# Reading an antibody interface with a DUF6455 domain-containing protein

The target was a DUF6455 domain-containing protein, or possibly one domain of it: MLDTRPNQPLGDEKEHYWLVQRMAQANGTDLVAAVDAGLLTQADWAGMVQRCRGCQWAEGCQRWLDRPVDALRETPEACVNHAWFAELQDWLRE

The starting binder was an antibody Fv with these heavy-chain and light-chain sequences: VH: QVQLVQSGAEVKKPGSSVKVSCKASGGTFSRSIFHWVRQAPGQGLEYLGYINLIRDEINYNEKFKGRVTITADKSTSTAYMELSSLRSEDTAVYYCARIIYNKGGTVEQYWGQGTMVTVSS VL: DVVMTQSPLSLPVTLGQPASISCRSSQSLQYYDVLNYFKWFQQRPGQSPRRLIYKTSDRDSGVPDRFSGSGSGTDFTLKISRVEAEDVGVYYCMQSYQPPYTFGQGTKLEIK

The site was mostly helical. Target residues V32 to A46, including a loop at G38 and L39, formed its centre. The light chain also reached target K14 and Y17, while the heavy chain reached a stretch where acidic D90 and E94 flanked hydrophobic W91 and L92. Numbering is sequential along each chain and follows no antibody scheme.

All structures and binding outcomes here were predicted by a model, and none was measured. Each mutant was built on, and compared with, the best design so far, called the template.

## Heavy-chain loops and the aromatics around target Q42

Heavy-chain R31V replaced a CDR-H1 arginine that formed a salt bridge with target D90. For this edit, the model expected binding to fall. It could not place the mutant reliably, but valine cannot pair with an acid, so the missing charge was a likely cause.

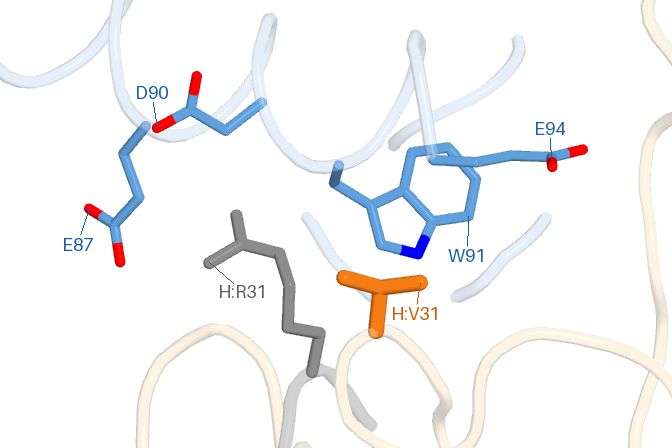
Heavy-chain R31V is shown near target D90, W91 and E94, with the old side chain gray, the new one orange and target residues blue. Here and below, any dashes link polar atoms that lie close in one sampled model; a bond that most other predictions lack is treated as absent in the text.

Heavy-chain I99F enlarged a CDR-H3 residue that rested on target A37. With this edit, the target was predicted to find the binder an essentially unchanged partner, and the template stayed. Phenylalanine made no lasting target contact, although contacts appeared elsewhere, including a hydrogen bond from light-chain Y31 to target Q50. The isoleucine's contact seemed replaceable.

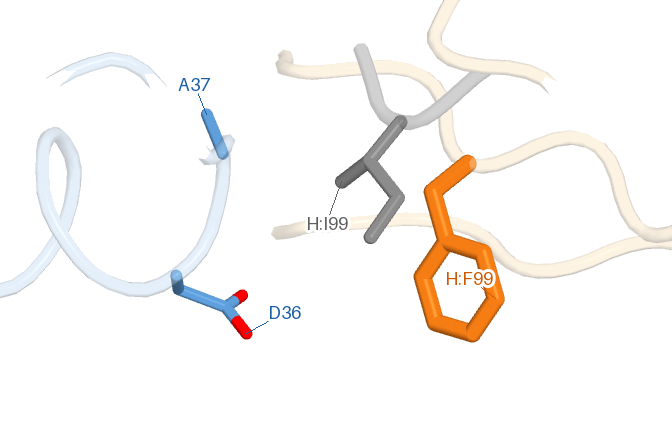
Heavy-chain I99F is shown beside target D36 and A37.

The mutant heavy-chain I99L/light-chain Y97T altered both that contact with target A37 and a CDR-L3 tyrosine lying against target Q42. Predicted binding was greatly diminished. No dependable pose emerged, and this pairing could not separate the effects of its edits.

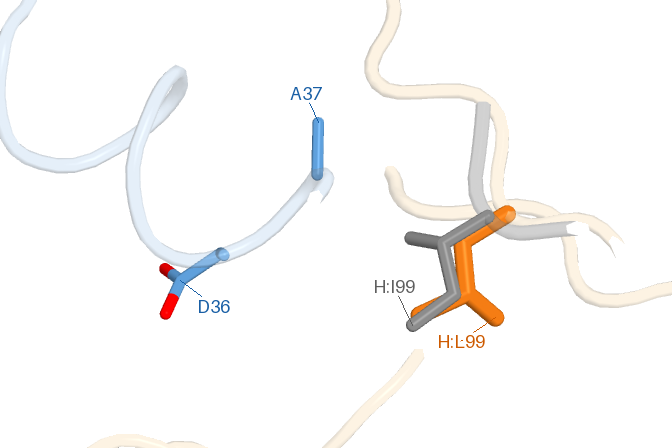
Heavy-chain I99L is shown near target D36 and A37, with the mutant laid onto the template's pose.

Light-chain Y37M removed a CDR-L1 ring that touched target V35 and Q42. The model expected binding to fall. The mutant's placement was uncertain, but flexible methionine may have been a poor substitute for a flat, rigid ring.

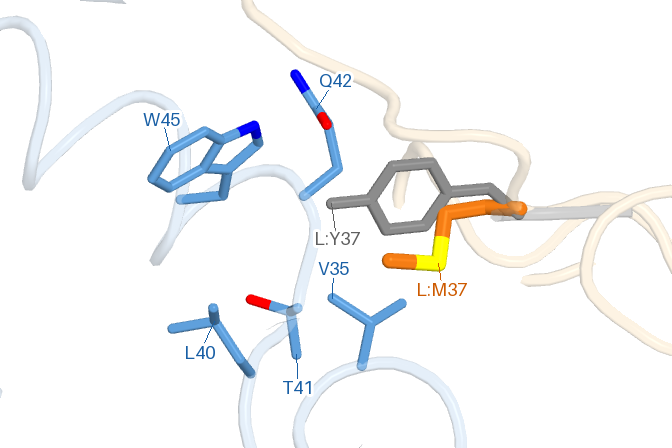
Light-chain Y37M is shown near target V35, T41 and Q42, with the mutant laid onto the template's pose.

Heavy-chain Y101K replaced a CDR-H3 tyrosine that touched target A33 and L92. The target was predicted to find this mutant a tighter partner, and it became the template. Lysine lay along target W91 and L92 and hydrogen-bonded to the L92 backbone, so its long hydrocarbon stem and polar tip probably both helped. Heavy-chain R31 also gained a backbone hydrogen bond to target W91, and heavy-chain R55 a salt bridge with target E87.

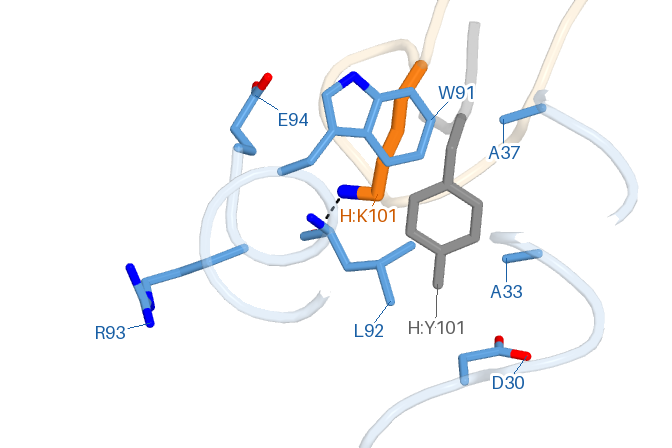
Heavy-chain Y101K is shown with target A33, W91 and L92.

## CDR-H2 and the light-chain loops around the central stretch

Heavy-chain R55Y/light-chain Y31N changed both sides of the interface. The CDR-H2 arginine had paired with target D44 and E87, touched L39 and W84, and hydrogen-bonded to the L39 backbone. The CDR-L1 tyrosine had hydrogen-bonded to target E13 and nestled among Y17, W45, A46 and V49. Predicted binding was sharply diminished. Without a trustworthy pose, the lost charge and the lost ring were both plausible causes.

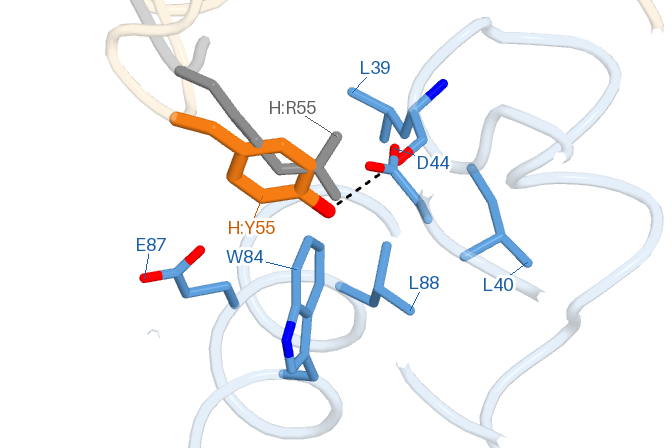
Heavy-chain R55Y is shown with target L39, D44, W84 and E87.

Light-chain Y97L changed only the CDR-L3 tyrosine against target Q42. The model expected binding to fall steeply and settled on no reliable pose. Leucine is hydrophobic too, which suggested that the position needed tyrosine's ring, reach or hydroxyl. A residue with a small footprint can still matter greatly.

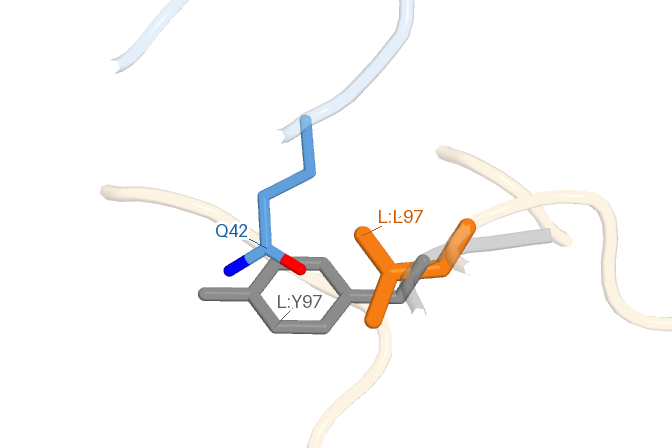
Light-chain Y97L is shown beside target Q42.

Light-chain N36A shortened a CDR-L1 asparagine that only grazed target V35. The target was predicted to find this binder a tighter partner, and the edit joined the template. Alanine sat against target V35, whose nonpolar side chain probably suited a methyl group better than an amide. Nearby, light-chain D33 reached target W18, and light-chain Y31 gained target Q42 while losing V49 and its bond to E13. Heavy-chain R55 lost its bond to the target L39 backbone.

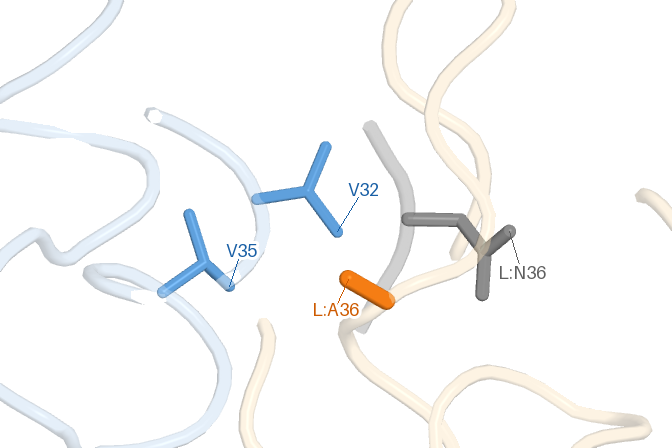
Light-chain N36A is shown with target V32 and V35.

Heavy-chain I33T/light-chain Y97S put small polar residues where a CDR-H1 isoleucine had covered target G38 and L39 and the tyrosine had met target Q42. Predicted binding was greatly diminished, with no convincing pose. Given light-chain Y97L, losing the tyrosine could have been enough, leaving the threonine's effect unknown.

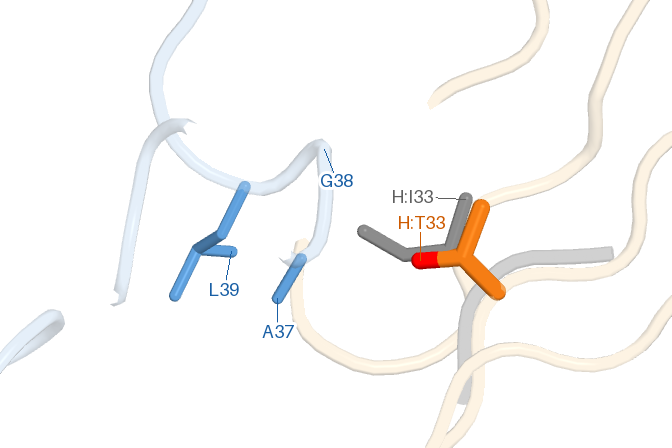
Heavy-chain I33T is shown near target G38 and L39, with the mutant laid onto the template's pose.

Light-chain Y31T shrank the tyrosine that spanned target Y17, Q42, W45 and A46. For this edit, the model expected a large fall in binding. Threonine reached only target Y17, and neighbouring light-chain D33 and A36 lost contacts too. The large ring probably bridged the target's helices while helping to position its own loop.

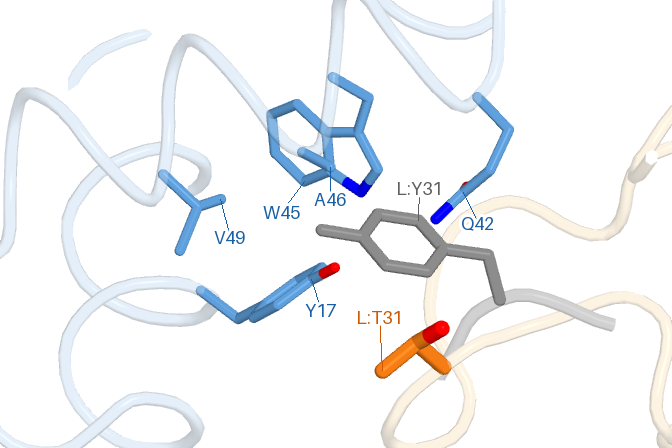
Light-chain Y31T is shown with target Y17, Q42, W45 and A46.

Heavy-chain R55N/V107N replaced the arginine paired with target D44 and E87 and a CDR-H3 valine touching target D36. The target was predicted to find this mutant a much looser partner. Heavy-chain N55 touched target W91 and made no salt bridges, while heavy-chain N107 met target D36 and A37. Heavy-chain R31 also lost hydrogen bonds to target D90 and W91. Lost charge pairing was a plausible cause, though neither edit was tested alone.

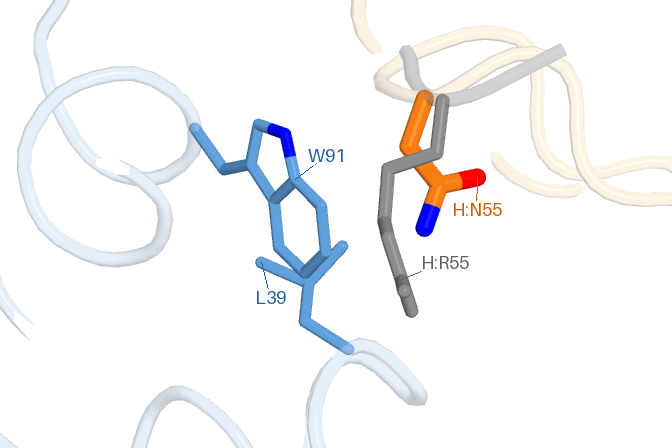
Heavy-chain R55N is shown near target L39 and W91, with the template laid onto the mutant's pose.

## The surface from target V32 to L39

Heavy-chain N52L/light-chain A36W changed a CDR-H2 asparagine that skimmed target G38 and L39, and the alanine against target V35. Predicted binding was diminished. Leucine met target L39 and tryptophan spread over target L31, V32, V35 and W45, but heavy-chain I33 lost target G38 and heavy-chain I54 lost target L39. The added bulk may have shifted the binder, so richer local contacts need not mean a better overall fit.

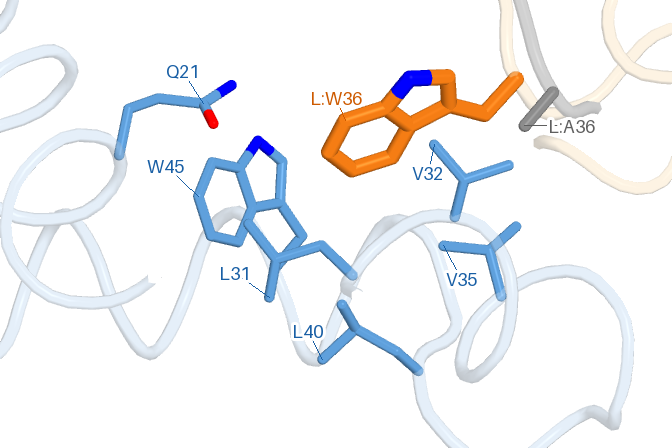
Light-chain A36W is shown with target L31, V32, V35 and W45.

Heavy-chain I99P/light-chain Y37F replaced the isoleucine on target A37 and a tyrosine that touched target V35, T41 and Q42 and hydrogen-bonded to the Q42 backbone. The model expected binding to rise, and both edits entered the template. Proline kept target A37, phenylalanine kept target V35 and Q42 without the hydrogen bond, and heavy-chain R55 regained its bond to the target L39 backbone. Proline may have stiffened CDR-H3, and the hydroxyl seemed dispensable, but neither edit could be credited alone.

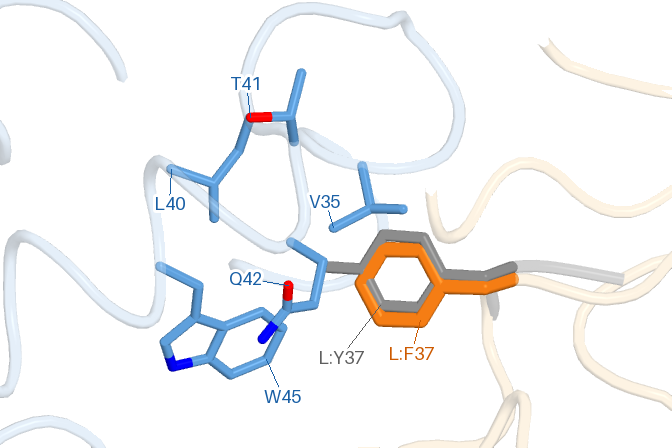
Light-chain Y37F is shown with target V35, T41 and Q42.

Heavy-chain I33V trimmed the isoleucine over target G38 and L39. The target was predicted to find this binder much the same partner, so the template was kept. Valine touched only target G38, suggesting that reaching L39 from here added little.

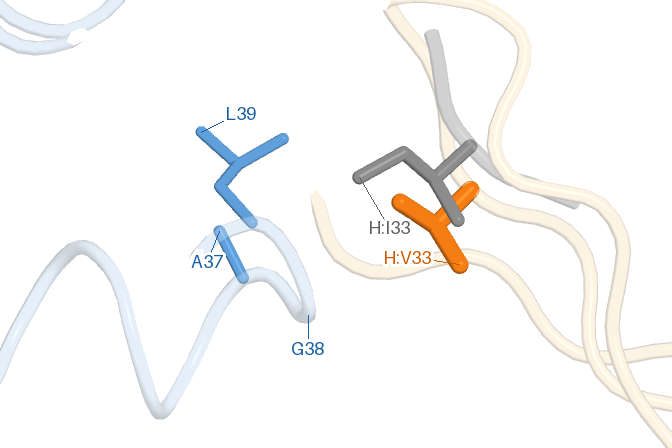
Heavy-chain I33V is shown with target A37, G38 and L39.

Light-chain K55W replaced a CDR-L2 lysine that leaned on target V32. Predicted binding was greatly diminished. Tryptophan touched the same residue, so the contacts did not explain the result. Bulk or lost charge may have mattered, since the lysine had paired with target D36 in the starting design.

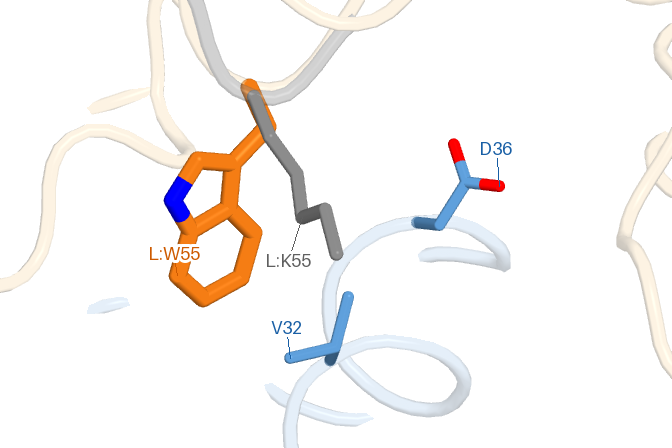
Light-chain K55W is shown with target V32 and D36.

## The flanks at target E87 and W45

Heavy-chain R55L changed only the arginine that paired with target E87, touched W84 and hydrogen-bonded to the L39 backbone. The model expected binding to fall. Leucine touched target L39 and E87 but could form neither polar interaction. This pointed to arginine's long, charged side chain, consistent with both paired mutants that had removed it.

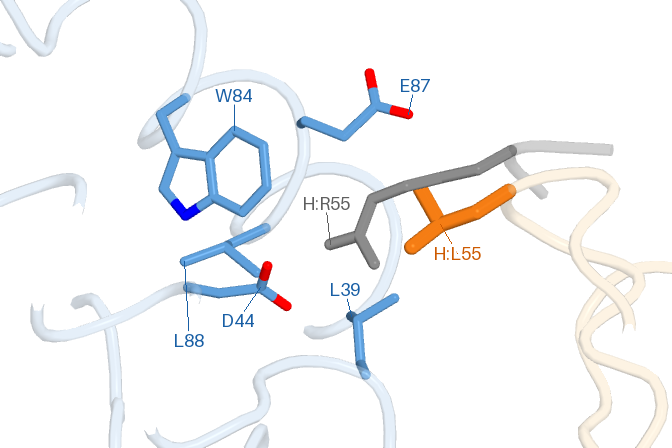
Heavy-chain R55L is shown with target L39, W84 and E87.

Light-chain V34T swapped a methyl for a hydroxyl on a CDR-L1 valine resting against target W45. The target was predicted to find this mutant a looser partner. Threonine kept that contact and added a hydrogen bond to target Y17. The contacts alone did not explain the loss, though the new bond may not have repaid the cost of taking a hydroxyl out of water.

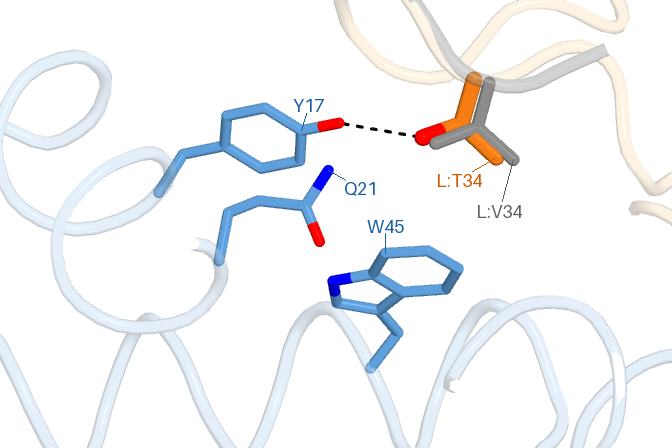
Light-chain V34T is shown with target Y17, Q21 and W45.

## What the target wants from a binder

The best design carried heavy-chain I99P/Y101K and light-chain N36A/Y37F: VH: QVQLVQSGAEVKKPGSSVKVSCKASGGTFSRSIFHWVRQAPGQGLEYLGYINLIRDEINYNEKFKGRVTITADKSTSTAYMELSSLRSEDTAVYYCARPIKNKGGTVEQYWGQGTMVTVSS VL: DVVMTQSPLSLPVTLGQPASISCRSSQSLQYYDVLAFFKWFQQRPGQSPRRLIYKTSDRDSGVPDRFSGSGSGTDFTLKISRVEAEDVGVYYCMQSYQPPYTFGQGTKLEIK

It was predicted to bind far better than the starting design, and its interface was modelled with confidence.

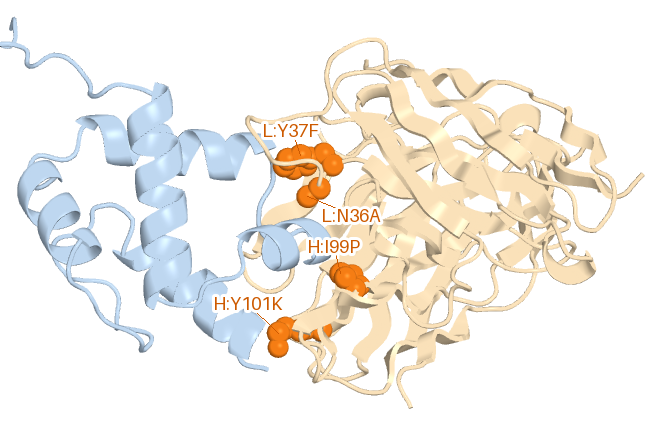
The whole final complex is shown with the target pale blue, the binder pale orange and side chains that differ from the start as orange spheres.

On the light chain, the predictions favored aromatic rings: Y31 across target Y17, Q42, W45 and A46, Y97 against target Q42, and F37 against target V35 and Q42. They also favored small nonpolar residues at light-chain 34 and 36, and lysine at light-chain 55.

On the heavy chain, they favored long, positively charged side chains: R31 by target D90 and E94, R55 by target E87, and K101 along target W91 and L92. Heavy-chain 33 tolerated valine, and heavy-chain 99 accepted phenylalanine or, alongside light-chain Y37F, proline.

The predictions argued against removing the light-chain rings at 31, 37 and 97, neutralizing heavy-chain R31 or R55, and placing threonine at light-chain 34. They also disfavored tryptophan at light-chain 55 and, less certainly because it came with another edit, at light-chain 36.